**Sequence changes in an 80-residue minibinder against the energy transducer TonB from Burkholderiales**

The target is the energy transducer TonB from Burkholderiales; the sequence shown may be a single domain of it.

Target sequence: MKIRRIVLLACCAVAACSTPTPGGKKGDEVGKKSDERVGSSNSLTLNGYKRELAQHLCGRNASKVYAERPQALLRSVIVLKYSMNGEGKLLRSEVLRSNHDKVTENIALASISNAAPFPKPSSLLVKNGKLEITETWLFNDDGRFQLRTIAQPQMSE

Starting binder sequence: EEEESSEGLTEEEREERLKRRTRRQLRIAIRRKGGISLSPELRKRIVENSFVYIAGEFDNLDLVTNEDIQNRLLEVLDSL

The predicted pose of the binder on its target:
């Protein structure tokens, strides 16, 4: 006879401490928020820069991003192509492929605009003054998204 | 219908071909799962979602295999 031991993980839902609301923060209306996260990328490869971009996009759109494993049957899958100049300024964005869900298409396009300007890419990645990036938005049913560049390790078998 | 050489196909034709292949592969995948009953709207959603998902992984759609399509579809069907 063999009895399997049950290991209980006492991992209750965490009451993450509420964000502090310091009385001194009300004066931060100088508030061109893009300054804090925009700089030069140290990435010399396209893949490294794309990962940094995906993190930047998620940070700038945090309320619209989910962290869990993507649903297998997503609300929509949106593939966008966008370009920037050597200073990280958005030049153009367009829908490359889509499930034709206009609501999530617009959210995806807005998420790029919300994140511009981007970290300045290495000059090694810029060709003819431009760098083109392709990225995939994986939308769940509630309209929040995860970028494929972030999701790839979570979607293994 | 017949599998043609992909030489000379437009991107629109390659996409239509991949979508048609995905629909055919969905019928196969449903049988492998024991004949799950799916509404026509859900079938359409599965085909569209899976086709775009797969296409987003390939620069050249001619490189998509039936195994790639099956793997994606089975993952979707297992989630229902």
């Amino acid at each position: 006879m063999k009895i399997r031991r049950i290991v209980l993980l006492a991992c209750c839902a965490v009451a993450a401490c509420s964000t502090p609301t310091p009385g001194g923060k009300k004066g931060d209306e100088v508030g061109k928020k893009s300054d804090e996260r925009v700089g030069s990328s140290n990435s010399l490869t396209l893949n490294g820069y794309k990962r940094e971009l995906a993190q930047h996009l998620c940070g700038r759109n945090a309320s619209k991003v989910y962290a869990e494993r993507p649903q297998a049957l997503l609300r929509s899958v949106i593939v966008l192509k966008y370009s920037m100049n050597g200073e990280g300024k958005l030049l153009r964005s367009e829908v490359l492929r889509s499930n034709h869900d206009k609501v999530t298409e617009n959210i995806a396009l807005a998420s790029i605009s919300n994140a511009a300007p981007f970290p300045k890419p290495s000059s090694l990645l810029v060709k003819n003054g431009k760098l083109e990036i392709t990225e995939t938005w994986l939308f769940n049913d509630d309209g929040r998204f995860q970028l494929r560049t972030i999701a790839q390790p979570q979607m293994s078998e | 219908e017949e599998e043609e050489s992909s030489e000379g196909l437009t991107e629109e034709e390659r996409e239509e071909r991949l979508k048609r292949r995905t629909r055919r592969q969905l019928r196969i995948a449903i049988r492998r799962k024991g004949g799950i009953s799916l509404s026509p709207e859900l079938r359409k959603r599965i085909v569209e979602n899976s086709f775009v998902y797969i296409a987003g992984e390939f620069d050249n759609l001619d490189l998509v295999t039936n195994e790639d399509i099956q793997n994606r579809l089975l993952e979707v069907l297992d989630s229902l």

Every structure, contact and effect on binding described here is computed by a structure prediction model and its scoring of the interface; none is measured.

1. The first design carries N49S/L61Y, and its predicted binding is essentially unchanged, so the starting binder stays the template. N49, in binder helix 2, lies against target L73 and its side chain hydrogen-bonds to the backbone of target L74. S49 is shorter and keeps only faint contact with target L74, V77 and N99. L61, in a loop, grazes target R97, whereas Y61 has no lasting contact, and A55 also loses its contact with R97. These losses carry no visible predicted cost, which the contacts do not explain.

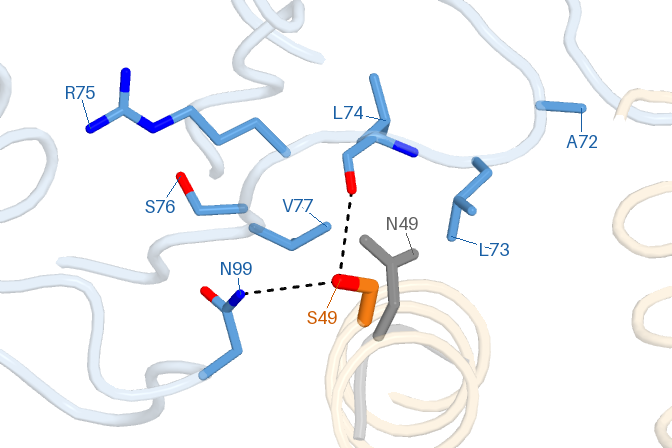
Close-up of N49S, with the old side chain gray, the new one orange and target residues including L73, L74, V77 and N99 blue. Only one of the repeated predictions is pictured each time, with dashes for its possible hydrogen bonds; the description keeps to bonds found in a majority of the models.

2. R45K leaves predicted binding about level with the template, which is kept. R45 is in binder helix 2, where it lies along target L73 and its side chain hydrogen-bonds to the backbone of target L74. K45 retains the contact with L73 but not the hydrogen bond. Both side chains are long and positively charged, and that shared character may be why the exchange is tolerated.

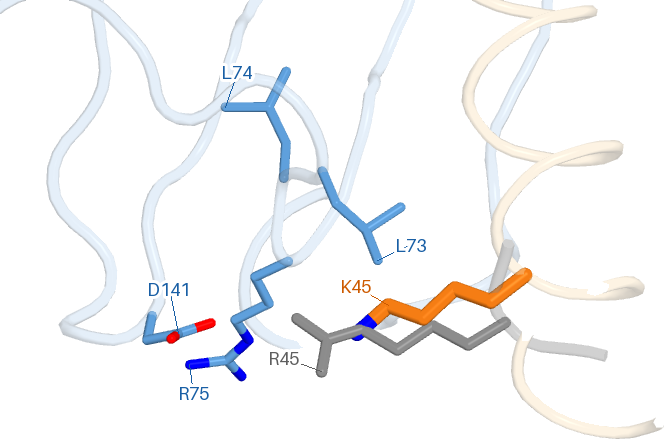
Close-up of R45K near target L73, L74, R75 and D141.

3. With E48Q, the model sees no real change in binding, and the template again stands. In the template, the backbone of E48, in binder helix 2, hydrogen-bonds to target N99. Q48 instead uses its side chain to hydrogen-bond to the backbone of target S98, while resting against N99. One polar contact replaces another, which plausibly accounts for the even result; the negative charge of E48 does not appear to be needed here.

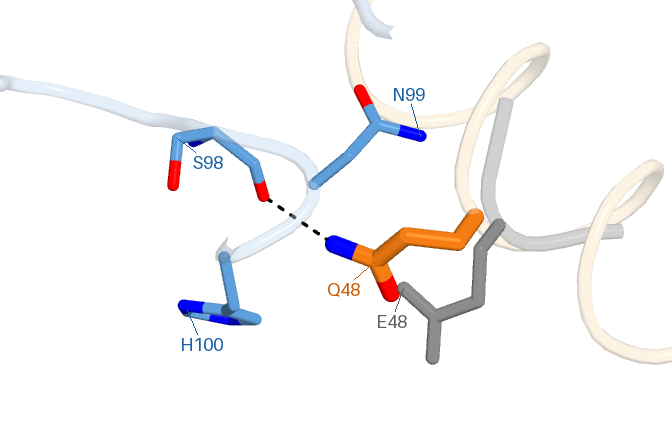
Close-up of E48Q near target S98, N99 and H100.

4. E48T/V52Y/A55Q is predicted to destabilize the complex, and the template is retained. All three positions are in binder helix 2. In the template, the backbone of E48 hydrogen-bonds to target N99, V52 fits against target V77, R97 and S98, and A55 touches R97. The model does not place the variant reliably, so its new contacts cannot be read. Y and Q are both larger than the residues they replace, and this added bulk may be poorly accommodated, but the three mutations are not separated.

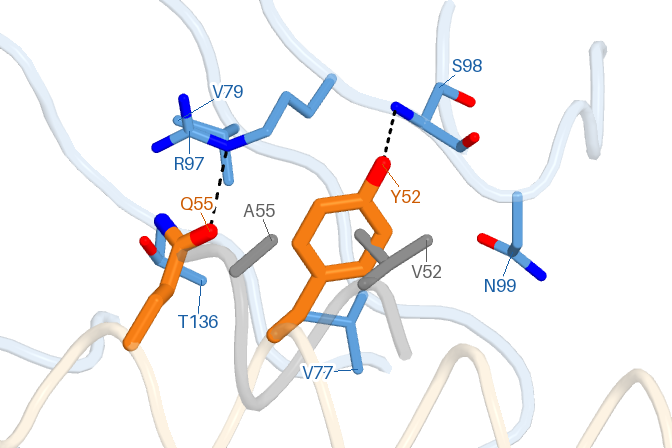
Close-up of V52Y and A55Q near target V77, V79, R97, S98, N99 and T136.

5. A55I/E57L/R72V is less likely to bind, by the model, and is not carried forward. In the template, A55 touches target R97, and E57, also in helix 2, forms a salt bridge with target R148. The side chain of R72, in binder helix 3, hydrogen-bonds to the backbone of target A72. The variant's pose is too uncertain for its contacts to be compared. V72 has no side-chain group able to hydrogen-bond, so the loss of that link may contribute, although the result belongs to all three mutations together.

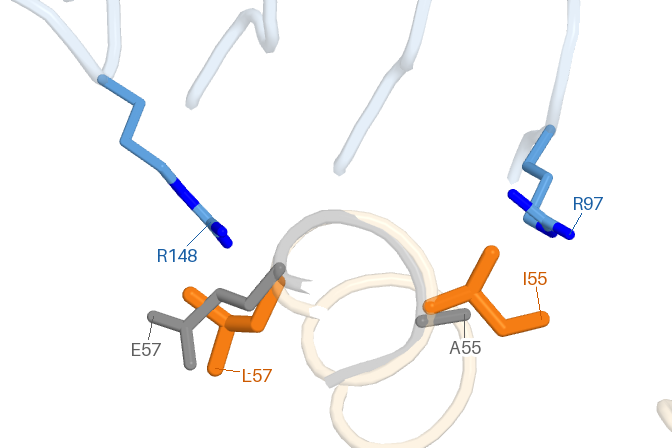
Close-up of A55I and E57L, with the variant laid onto the earlier design's pose, near target R97 and R148.

6. E11L/E57A is predicted to stabilize the complex, and it becomes the new template. E11, in binder helix 1, gives up a salt bridge with target R97, and L11 makes no lasting contact with the target. E57 gives up its salt bridge with target R148, leaving A57 with only slight contact to R148 and M155. Elsewhere, Y53 gains a hydrogen bond to target Q152. That gain may offset part of what is lost, but the contacts do not fully explain the improvement, nor do they show which mutation matters more.

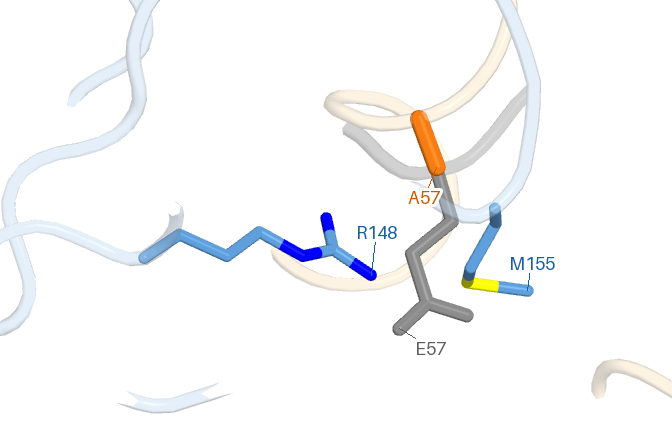
Close-up of E57A near target R148 and M155.

7. For R45Y/E75D there is a large predicted loss of binding, and the template does not change. In the current template, R45 lies against target L73 and forms a salt bridge with target D141. E75, in binder helix 3, has only marginal contact with target A72. The model gives no dependable placement for the variant. Y45 lacks the positive charge needed to pair with D141, a likely contributor given that K was tolerated at this position. The shorter acid at position 75 was not tested alone, so its share is unknown.

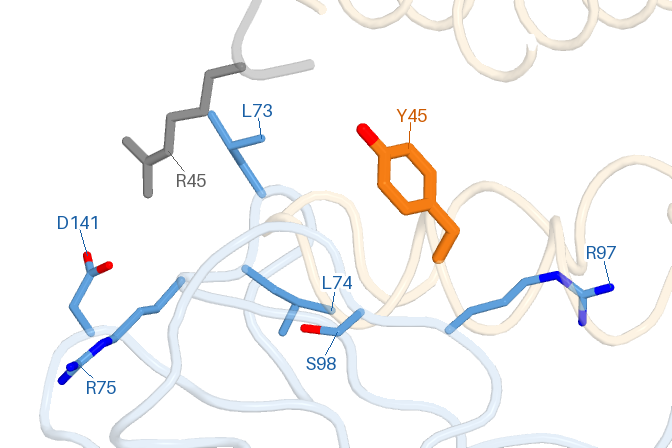
Close-up of R45Y, with the variant laid onto the earlier design's pose, near target L73, L74, R75, R97, S98 and D141.

8. Predicted binding is weaker with E15M/L61T, and the template is kept. E15, in binder helix 1, forms a salt bridge with target R97. M15 still lies against R97 but, being uncharged, cannot pair with it. T61 loses the slight touch that L61 had on the same arginine. In helix 2, V52 loses contact with target S98, and A55 with R97. The missing charge pair is a reasonable partial explanation, though the loop mutation is not excluded.

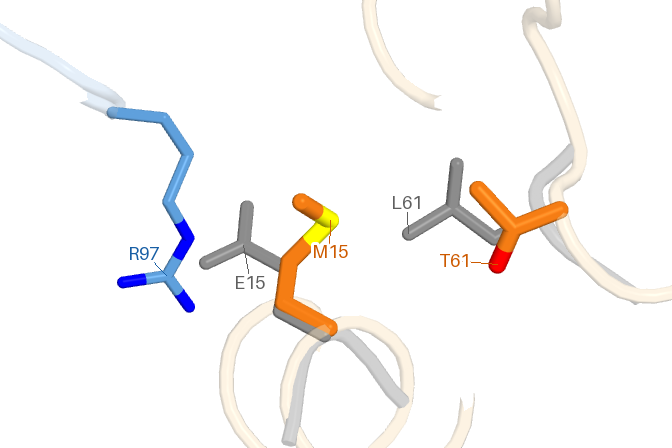
Close-up of E15M and L61T near target R97, with the old binder laid onto the new pose.

9. E48D is neutral by the model, so the template remains in place. In this template, E48 makes only light contact with target N99; in the variant, the backbone of D48 hydrogen-bonds to N99. The side chain is shorter by one carbon but still acidic. The extra hydrogen bond brings no clear predicted benefit, which suggests that this contact is not limiting.

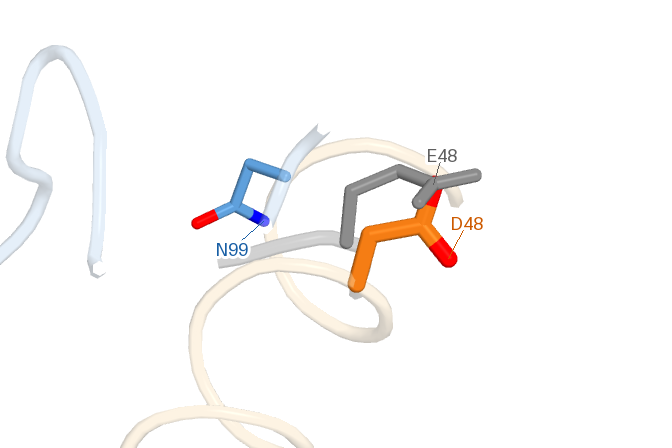
Close-up of E48D near target N99.

10. V76I brings a predicted gain in binding and is carried forward as the new template. Position 76 is in binder helix 3, facing the target loop that contains A72 and L73. V76 makes only slight contact with A72, whereas I76 fits against both A72 and L73. The additional carbon gives a larger nonpolar surface to set against these nonpolar residues, and this is the likely source of the gain. No other mutation is present to confuse the comparison.

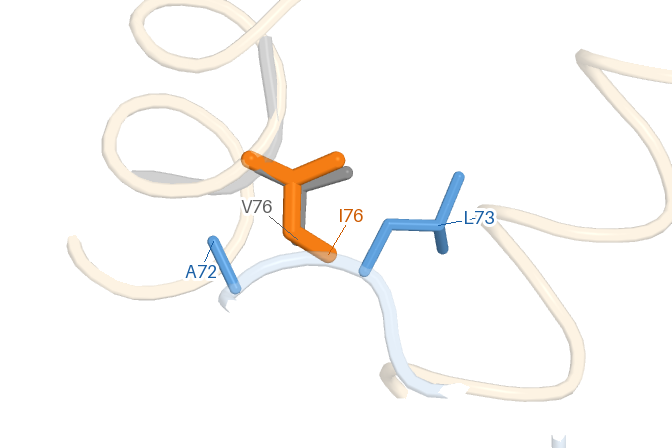
Close-up of V76I near target A72 and L73, with the old binder laid onto the new pose.

11. The combination E16A/S37K/A55G is more likely to bind, by the model, and replaces the template. Position 16, in helix 1, and position 37, in a loop, have no lasting target contact before or after. At position 55, the side-chain contact of A with target R97 gives way to a hydrogen bond from the backbone of G55 to R97. The backbone of E48 also hydrogen-bonds to target N99. The new polar contacts may help, but the three mutations arrive together and none can be credited alone.

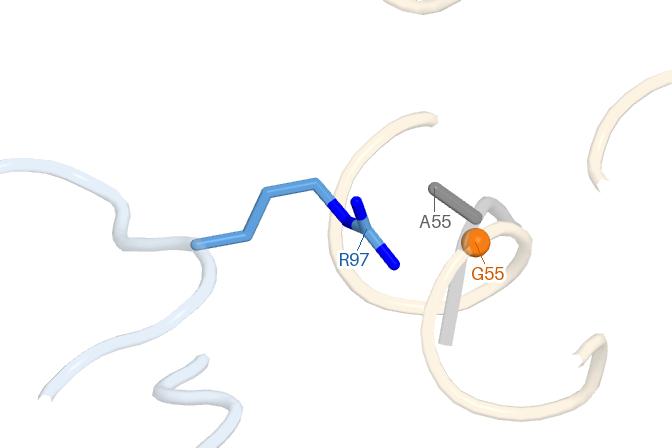
Close-up of A55G near target R97.

12. T22V is predicted to strengthen binding, and the template now includes it. Position 22 is in binder helix 1 and has no lasting contact with the target as either T or V. The only listed difference is at E48, which exchanges its backbone hydrogen bond to target N99 for side-chain packing against the same residue. That exchange is not an obvious improvement, so the contacts leave this gain unexplained.

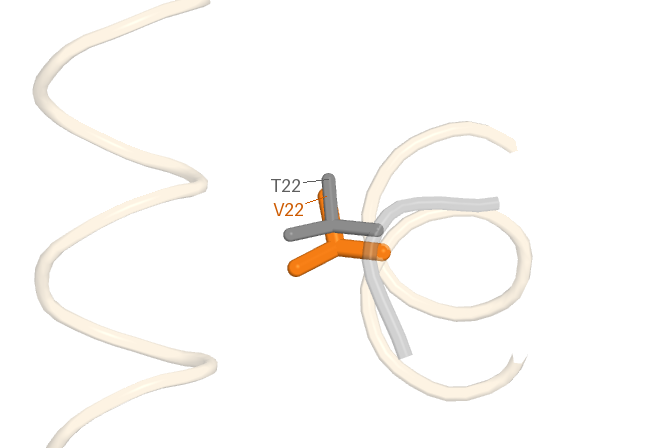
Close-up of T22V, where no target residue is close enough to be drawn.

13. I28V makes no appreciable difference to predicted binding, and the template keeps I28. This helix 1 position does not touch the target with either side chain. The two residues are both nonpolar and differ by a single carbon, in keeping with a neutral result. E48 loses its packing against target N99, without a clear predicted penalty.

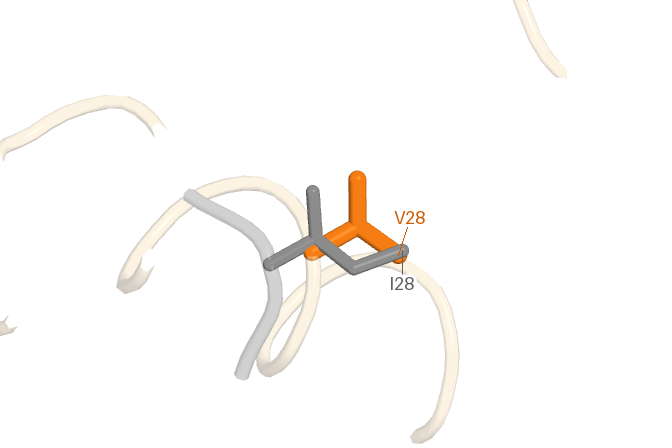
Close-up of I28V, where no target residue is close enough to be drawn.

14. V52I/G56A is predicted to destabilize the complex severely, and the template is left as it was. I52 keeps contact with target V77 and S98 and reaches N99, but loses R97. A56 gains contact with target T136 and a backbone hydrogen bond to R148, where G56 had only light contacts. N49 now touches V77 and hydrogen-bonds to N99, while E48 loses N99 and G55 loses its hydrogen bond to R97. With so many contacts gained, contact number cannot explain the loss. Added bulk at two close positions may be unfavorable, but the pair is not separated.

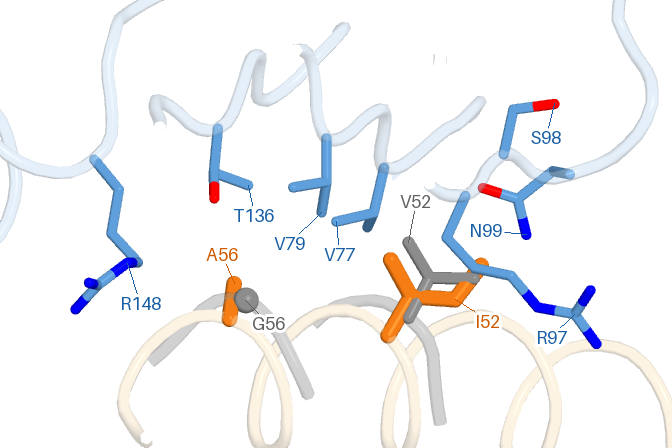
Close-up of V52I and G56A near target V77, V79, R97, S98, N99, T136 and R148.

15. E15D performs on a par with the template, by prediction, and E15 is retained. Both residues, in helix 1, lie against target R97 and form a salt bridge with it. D is one carbon shorter but carries the same negative charge, and the preserved pairing probably explains why so little changes.

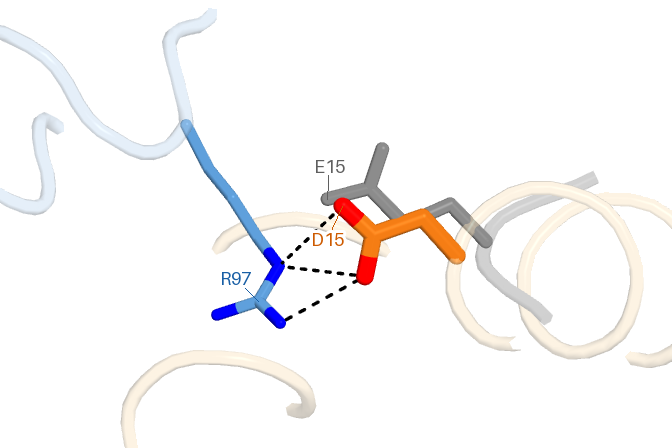
Close-up of E15D near target R97.

16. R72E produces a large predicted loss, so the template keeps R72. The side chain of R72, in helix 3, hydrogen-bonds to the backbone of target A72; E72 has no lasting contact with the target. N49 gains contact with target V77 and a hydrogen bond to N99, while E48 loses its packing on N99. The gains at N49 evidently do not compensate. Replacing a positive side chain with a negative one removes the link to A72, and this is the most likely cause.

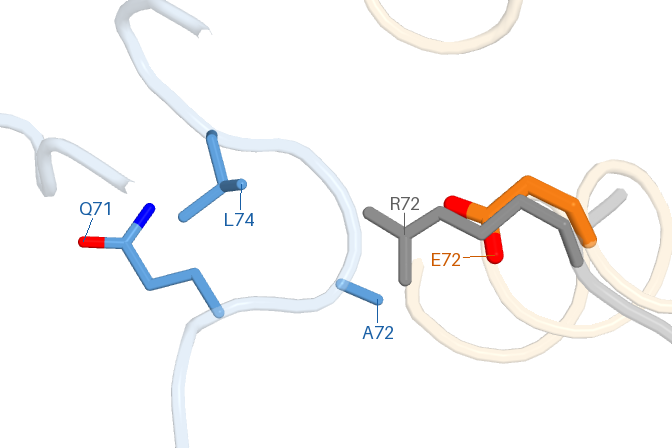
Close-up of R72E near target Q71, A72 and L74.

17. D59E has no clear predicted effect, and D59 stays in the template. The residue is in a binder loop, without lasting target contact in either form. The mutation keeps the negative charge and adds one carbon, so a neutral outcome is unsurprising.

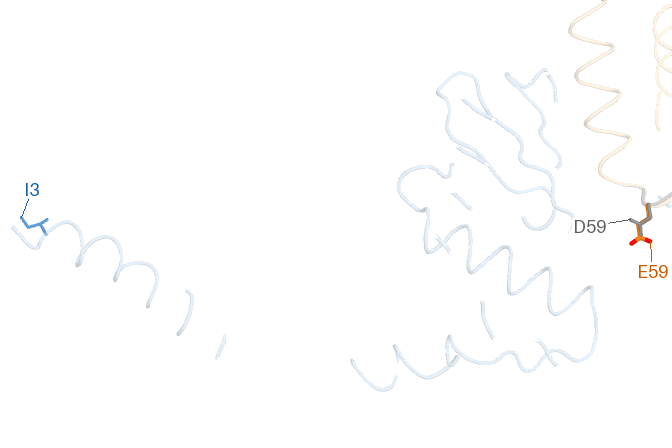
Close-up of D59E, with target I3 drawn.

18. R72T is predicted to weaken binding, and the template is again preferred. T72 is shorter and uncharged, and it does not recover the hydrogen bond that R72 makes to the backbone of target A72. N49 gains a hydrogen bond to target N99, but this does not make up the predicted loss. The missing link to A72 again offers the simplest explanation.

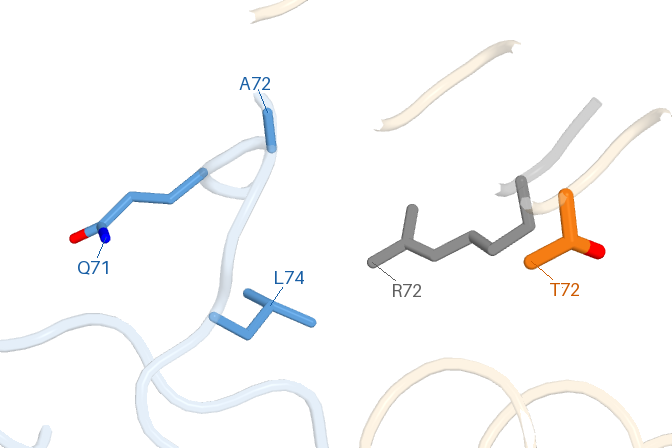
Close-up of R72T near target Q71, A72 and L74.

The best design overall is the one reached with T22V. It differs from the starting binder by E11L, E16A, T22V, S37K, A55G, E57A and V76I, and its predicted binding is far stronger.

Final binder sequence: EEEESSEGLTLEEREARLKRRVRRQLRIAIRRKGGIKLSPELRKRIVENSFVYIGGAFDNLDLVTNEDIQNRLLEILDSL

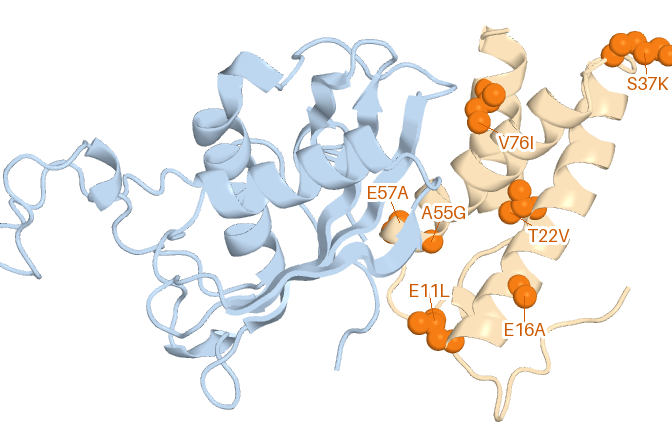
The whole final complex, with the target pale blue, the binder pale orange and the side chains that differ from the start shown as orange spheres.

For this target, the predictions favor a binder whose second helix covers target L73, V77, R97 and S98, with helices 1 and 3 adding contacts at the edges. The clearest requirement is R at position 72, whose side chain reaches the backbone of target A72: E and T each weaken predicted binding on their own, and V appears in a weaker combination. Next to it, position 76 favors a larger nonpolar side chain, since I improves on V against A72 and L73.

Position 15 favors an acid facing target R97. D and E serve equally well, while M fares worse, though only alongside a second mutation. Position 45 favors a long, positively charged side chain near L73 and D141. K is tolerated, while Y appears in a much weaker pair.

In the middle of helix 2, the predictions favor restraint in size. V52 is best left alone, as Y and I both occur in losing combinations. Position 55 seems to suit G, with I and Q appearing only in weaker designs, although none of these was tested singly. Y53 and I46 contact the target in the final design but were never varied, so their importance remains open.

Some contacts look expendable. The salt bridges of E11 and E57 disappear in a design with stronger predicted binding, and position 48 accepts Q or D. Conversely, T22V helps without touching the target. Contact counting alone is therefore a poor guide: the predictions favor keeping R72 and an acid at position 15, filling the space near A72 and L73, and avoiding added bulk around positions 52 to 56.